Biochemist: Which surface does the nanobody cover on our target, large ribosomal subunit protein bL9 from an unclassified Chloroflexota bacterium?

Structural biologist: Mainly a stretch of strands, with adjoining loop and helix residues. The structures and binding effects we discuss come from prediction, so they are plausible estimates rather than measurements.

Biochemist: Here is the target: MQVVLKCDVKGLGQANEVKNVSEGYARNYLIPRGLAIPATKESLEWVAREQEQARTLAGQQRTRAEALARRINEKPLHFKVKAGETGRMYGSITSKDIAEALSEVLNTEFDKRMIELEHPIRQTGVHLVEIKLPANVSAQAQVIVEAEDQ

And the starting nanobody, numbered sequentially rather than by an antibody scheme: QVQLVESGGGLVQAGGSLRLSCAASGAVSSLVAMTWFRQAPGKEREFVAAVLLSSGSTTYLPSVKGRFTISRDNAKNTVYLQMSSLKPEDTAVYYCGGLDRERGLRHGLYTYWGQGTQVTVSS

Structure prediction before any mutation:
Amino acid sequence: MQVVLKCDVKGLGQANEVKNVSEGYARNYLIPRGLAIPATKESLEWVAREQEQARTLAGQQRTRAEALARRINEKPLHFKVKAGETGRMYGSITSKDIAEALSEVLNTEFDKRMIELEHPIRQTGVHLVEIKLPANVSAQAQVIVEAEDQ
Amino acid sequence: QVQLVESGGGLVQAGGSLRLSCAASGAVSSLVAMTWFRQAPGKEREFVAAVLLSSGSTTYLPSVKGRFTISRDNAKNTVYLQMSSLKPEDTAVYYCGGLDRERGLRHGLYTYWGQGTQVTVSS
């Protein structure tokens, strides 16, 4: 018997999935508890519309993330820092600092958790820092750290 | 203002080598960094390598690390991209970008771009 799941059912499937189950399981457990409804022409058409809508929204999210990644990839982040003769910084640049710089440069709010940085930057130079965006999109920010003139 | 001119592109067999040049002229003392980007047909422009002009510090796209070397000749105001072990996926137009100390700081943009040089790697 085909049913449309109304919610996530552990061990069976997710909401809006169409599943083949035993008639007893459907009629005595899933349907009475509101976990599923019978697969009818109307319920299947409704699921198709919901799936199409979800695909459209996911596609829009990915498109926005990819556009943002392109902007990040083309926009260097420039920091002037106090450093010694070898380029070793007296302080550091953290994920929070990078997120704030990105937010300012792109006029879009970035969270420090989006910044893939194992250790704070403590050296002058050009650093390539991965930025995690929605829809499993990533970008490579160029973090340019220049020593201040004394 | 600064002008950037790329050269050294061409057709090469897989496994071969090329050396790209980016000659800077004009107000070159204002440059903070010089960067190589590339753009394959139907793809977005992607970072390849960069050098910080004050220290010579370099950074590479992970997929080219070990195969490409960025270097500079300050006397000639020129940055090079030595490419070795070239693969068909390295086929692209290679662009040189320059970050100006004054103009780039306010908007996070590479201020100067060259016209590009074609690199084609045949299988």

Each design modifies the best so far, the parent sequence. What do V32T in CDR1 and L52D and T59I in CDR2 do together?

Structural biologist: Predicted binding is greatly reduced. In the parent, Val32 rests against the target's His78, Leu52 against Gly125, and Thr59 against Val126, also hydrogen-bonding to its backbone. The variant has no reliable pose, and no single substitution can be blamed.

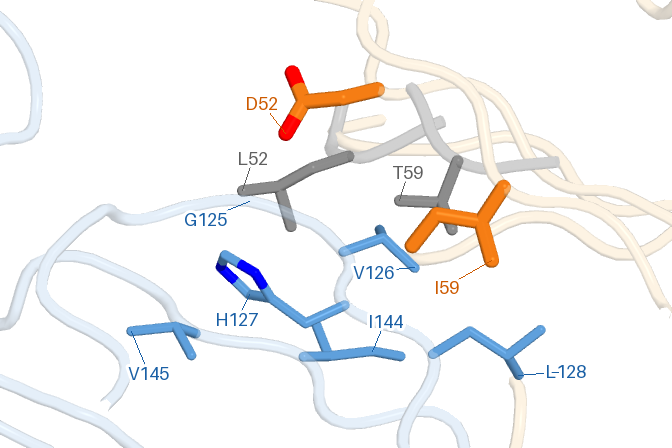
T59I and L52D near target Gly125 and Val126, with old side chains gray, new ones orange and target residues blue. Throughout, dashed lines are the polar contacts of just the one model drawn; the discussion ignores those that don't recur across predictions.

Biochemist: What about V51G in CDR2?

Structural biologist: Predicted binding is essentially unchanged. Val51 only grazes the target's Val126, so glycine has little contact to lose. We keep the parent.

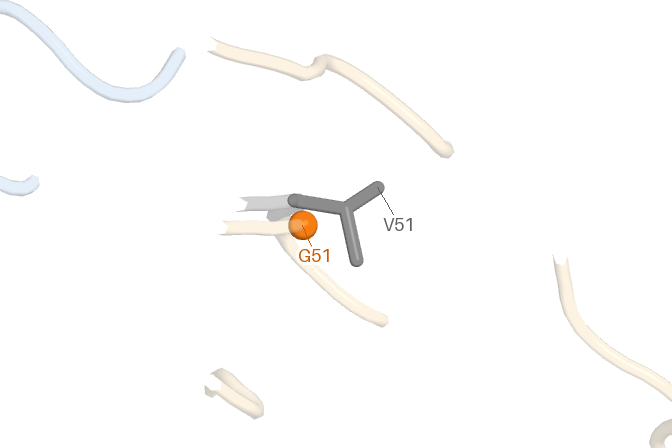
V51G, with no target residue close enough to draw.

Biochemist: And T59L alone?

Structural biologist: It ranks lower, with an uncertain pose. Leucine is larger and lacks a hydroxyl, so it probably cannot reproduce threonine's fit and hydrogen bond at the target's Val126.

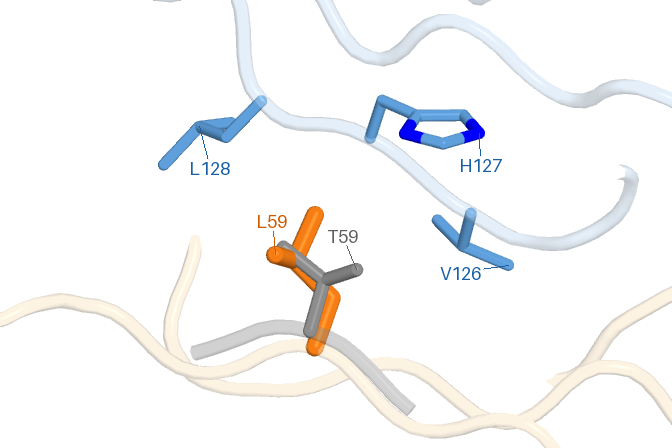
T59L beside target Val126, His127 and Leu128.

Biochemist: How does L52R fare?

Structural biologist: It is expected to be a much weaker binder, and no convincing pose emerges. Leu52 lies on the target's Gly125, where the absent side chain exposes backbone. A long, charged arginine may fit poorly there.

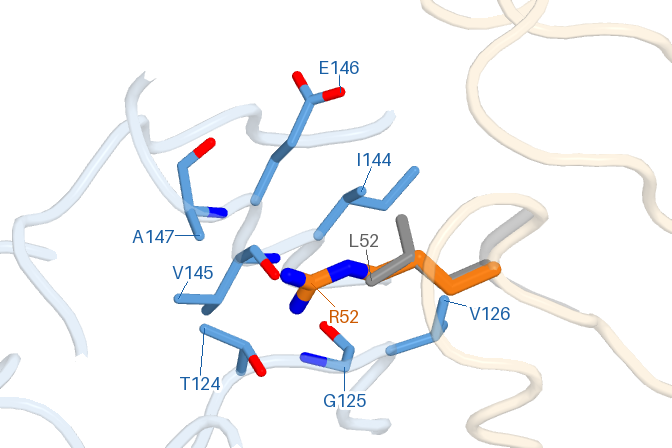
L52R overlaid on the parent's pose, near target Gly125 and Glu146.

Biochemist: And L52F?

Structural biologist: That is predicted to destabilize the complex severely, again leaving the pose unresolved. Phenylalanine is hydrophobic too, so leucine's size and shape seem to matter against Gly125.

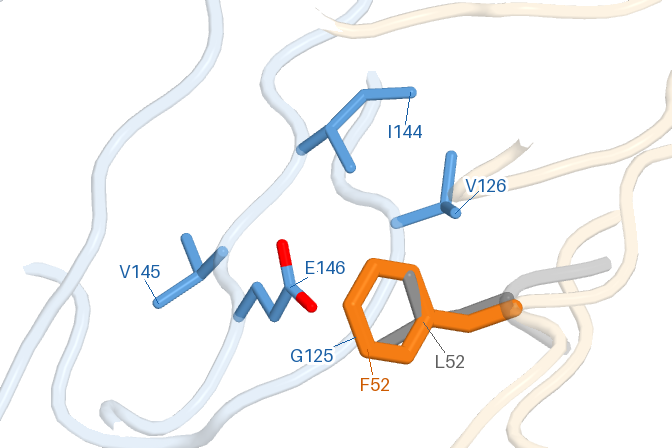
L52F near target Gly125, Val126 and Ile144.

Biochemist: What about V51L and S54Y in CDR2, with L105F in CDR3?

Structural biologist: The design ranks far lower. In the parent, Val51 and Ser54 just brush the target's Val126 and Glu146, while Leu105 leans on His78. All the replacements add bulk, but without a dependable pose or separate variants, the cause stays open.

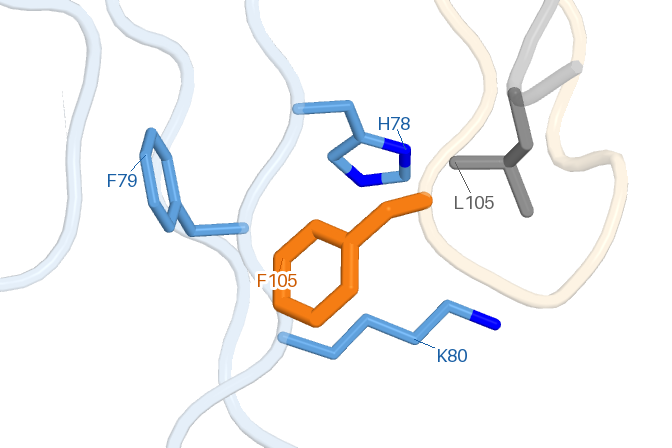
L105F overlaid on the parent's pose, near target His78, Phe79 and Lys80.

Biochemist: What does V32H do?

Structural biologist: It is predicted to diminish binding sharply. Valine's compact contact with the target's His78 gives way to an uncertain pose. Perhaps a larger, polar ring cannot be accommodated.

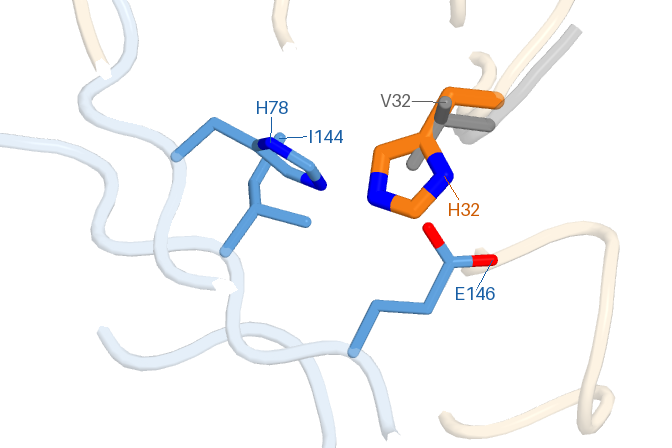
V32H near target His78, Ile144 and Glu146.

Biochemist: And A33G next door?

Structural biologist: Predicted binding is strongly reduced, and the pose is unreliable. Ala33 hardly reaches the target's Ile144, so contacts don't explain this. Glycine might make CDR1 too flexible.

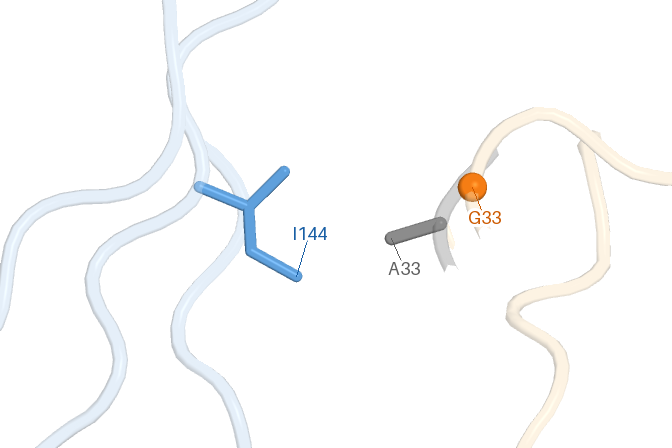
A33G beside target Ile144.

Biochemist: How about T59S?

Structural biologist: It is expected to be a weaker binder, with no settled pose. Serine keeps the hydroxyl but loses the methyl. Taken with T59L, this suggests the target's Val126 favors threonine's combination of hydrogen bonding and compact packing.

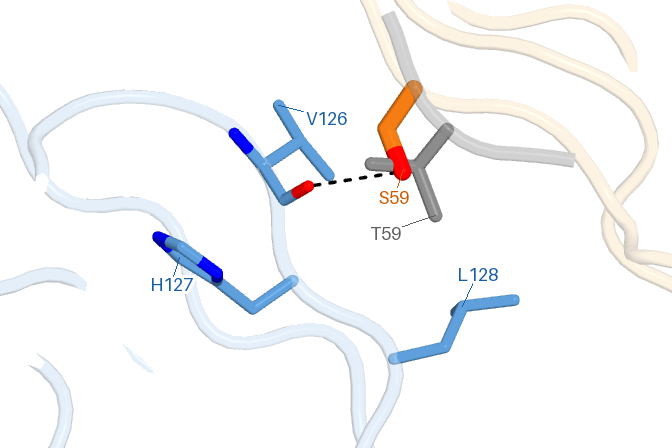
T59S beside target Val126, His127 and Leu128.

Biochemist: What happens with V32S, S57V and T59M?

Structural biologist: Together they rank much lower and yield no trustworthy pose. They replace the valine on the target's His78, the threonine on Val126, and a CDR2 serine that skims Thr124 through Val126. Their effects cannot be separated.

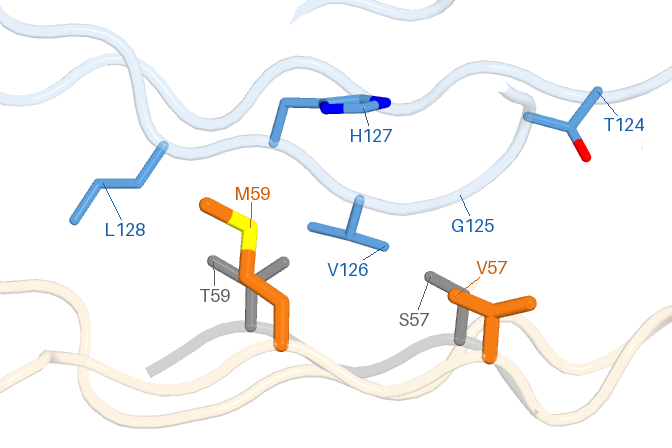
T59M and S57V along target Thr124 through Leu128.

Biochemist: And L105Y?

Structural biologist: Predicted binding is improved. Tyrosine packs against the target's His78 as leucine does, and the binder's Val32 gains contact with Glu146. The aromatic ring may offer histidine a broader surface. This becomes the parent sequence.

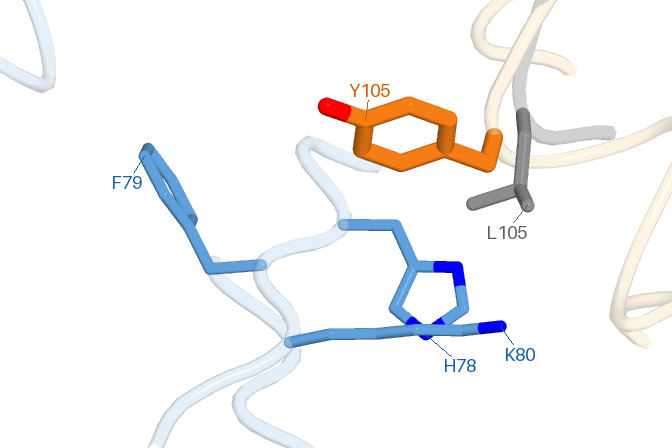
L105Y near target His78, Phe79 and Lys80.

Biochemist: What does R106S in CDR3 do?

Structural biologist: It is predicted to boost binding, and we carry it forward. Arg106 has no stable partner, whereas serine hydrogen-bonds to Glu104 on a target helix. The binder's His107 now hydrogen-bonds to the His78 backbone and packs against Phe79 and Ala101, although Val32 leaves Glu146. The smaller residue seems to let CDR3 settle differently.

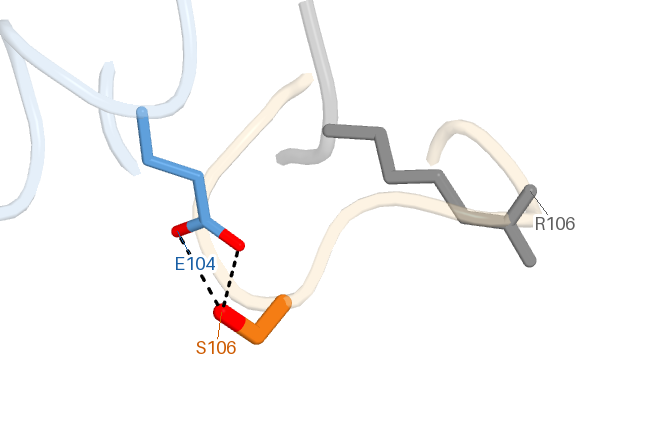
R106S near target Glu104, with the old binder overlaid on the new pose.

Biochemist: What about R103P, Y105L and L109M, all in CDR3?

Structural biologist: This design ranks higher and becomes the parent. Position 103 has no lasting target contact either way. Tyr105 has none in the outgoing parent, while the restored leucine meets the target's Glu104. Met109 keeps leucine's packing on Pro76, His78 and Ile144, adds Leu77, and trades a backbone hydrogen bond with Pro76 for one to Lys75.

Nearby, the binder's Arg101 reaches His78, and the backbones of Ser106 and His107 bond to Glu104, replacing serine's earlier hydrogen bond. Proline may stiffen the loop, but the credit belongs to the set.

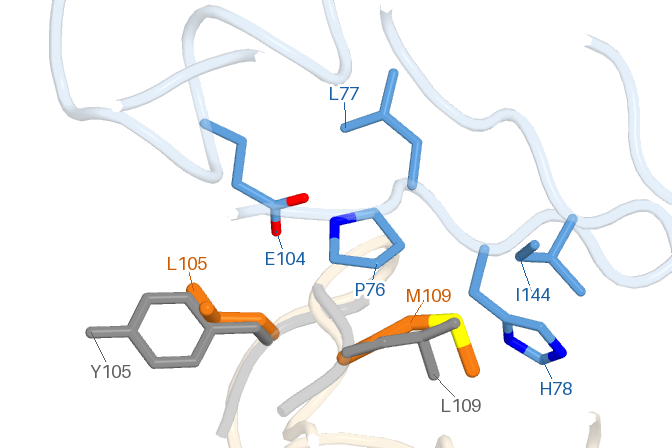
L109M and Y105L near target Pro76, Leu77, His78, Glu104 and Ile144.

Biochemist: And S57H, T59W and M109G?

Structural biologist: They are predicted to destabilize the complex greatly. His57 packs on the target's Gly125, which serine only brushes, and Trp59 still touches Val126 but loses the hydrogen bond. Gly109 bonds to the Pro76 backbone but gives up all of methionine's packing. Those losses plausibly outweigh the gains, though their shares are unknown.

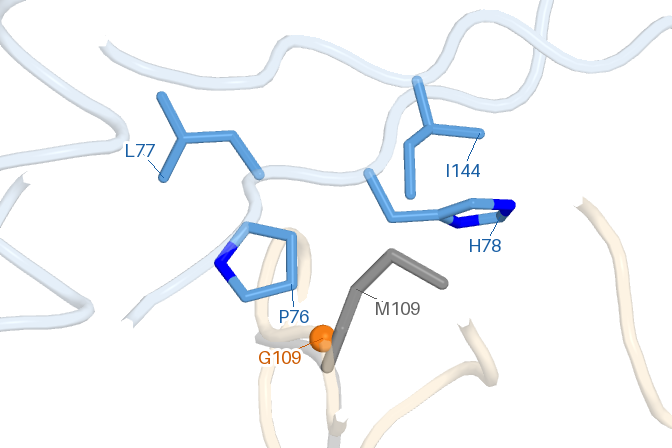
M109G near target Pro76, Leu77, His78 and Ile144.

Biochemist: How does H107I do?

Structural biologist: Predicted binding is reduced. Isoleucine keeps the backbone pairing with the target's His78 and packs on Ala101, Glu104 and Val105. However, histidine's side-chain hydrogen bond to the His78 backbone and its Phe79 contact disappear, as do the loop's hydrogen bonds to Glu104. A polar ring appears to suit this spot better than a purely hydrophobic group.

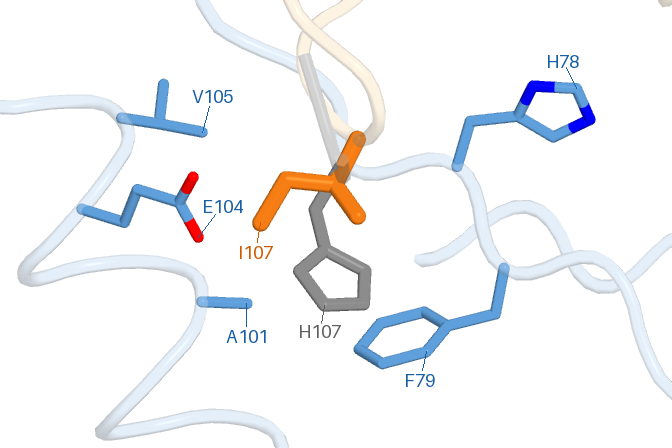
H107I among target His78, Phe79, Ala101, Glu104 and Val105.

Biochemist: What about Y110R in CDR3?

Structural biologist: It ranks about level, so the parent stays. Although Tyr110 touches the target in the starting design, neither residue does so consistently here. The binder's Glu102 and Met109 lose their links to the target's Lys75, at little apparent cost.

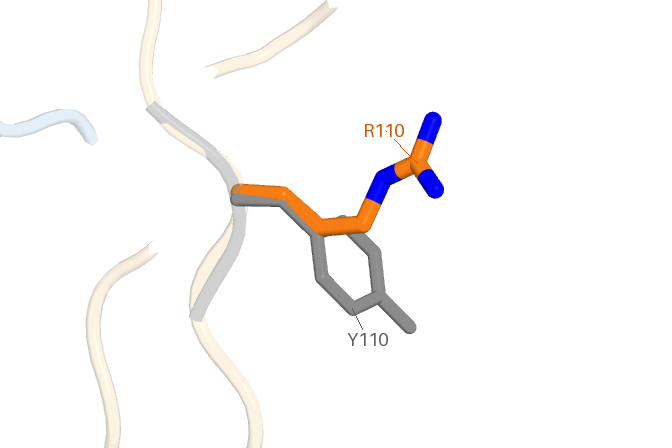
Y110R, with no target residue close enough to draw.

Biochemist: And L105Y on this parent?

Structural biologist: Predicted binding barely moves, and we keep leucine. Its contact with the target's Glu104 is lost, and tyrosine finds no replacement. The earlier benefit presumably depends on a CDR3 arrangement that puts this position against His78.

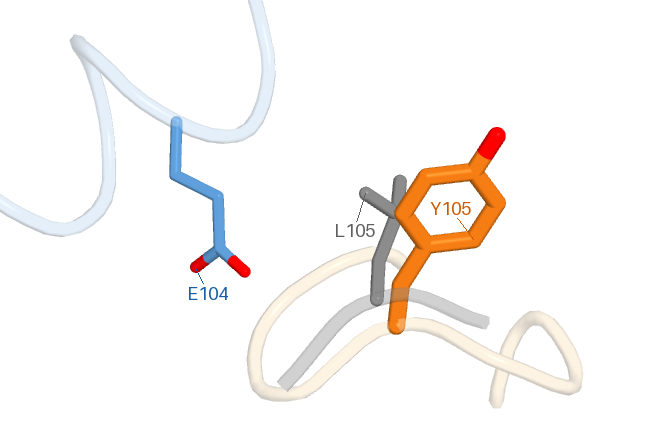
L105Y near target Glu104.

Biochemist: Which design is best overall?

Structural biologist: The one carrying R103P, R106S and L109M, with leucine back at 105. It is expected to be a much stronger binder than the start, though its predicted interface is only moderately confident: QVQLVESGGGLVQAGGSLRLSCAASGAVSSLVAMTWFRQAPGKEREFVAAVLLSSGSTTYLPSVKGRFTISRDNAKNTVYLQMSSLKPEDTAVYYCGGLDREPGLSHGMYTYWGQGTQVTVSS

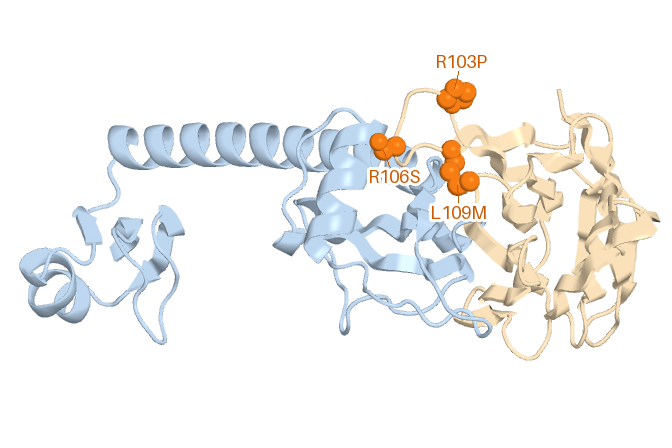
The final complex, with the target pale blue, the binder pale orange and side chains differing from the start as orange spheres.

Biochemist: So what does this target want from a binder?

Structural biologist: The predictions favor compact, well-fitting side chains on the strands: leucine at binder position 52 over the target's Gly125, threonine at 59 on Val126, and the original Val32 and Ala33. In CDR3, they favor a small polar residue at 106 near Glu104, histidine at 107 against the His78 backbone and Phe79, and probably a long hydrophobic side chain at 109 spanning Pro76 to Ile144.

The framework adds Phe37 and Phe47 against the target's Gln142 and a salt bridge from Glu44 to Arg70, though no design varies these. Binder positions 51, 105 and 110 look more tolerant. The predictions argue against bulkier residues at 32 and 52, glycine at 33, and giving up either Thr59's packing or the side-chain hydrogen bonds of Thr59 and His107.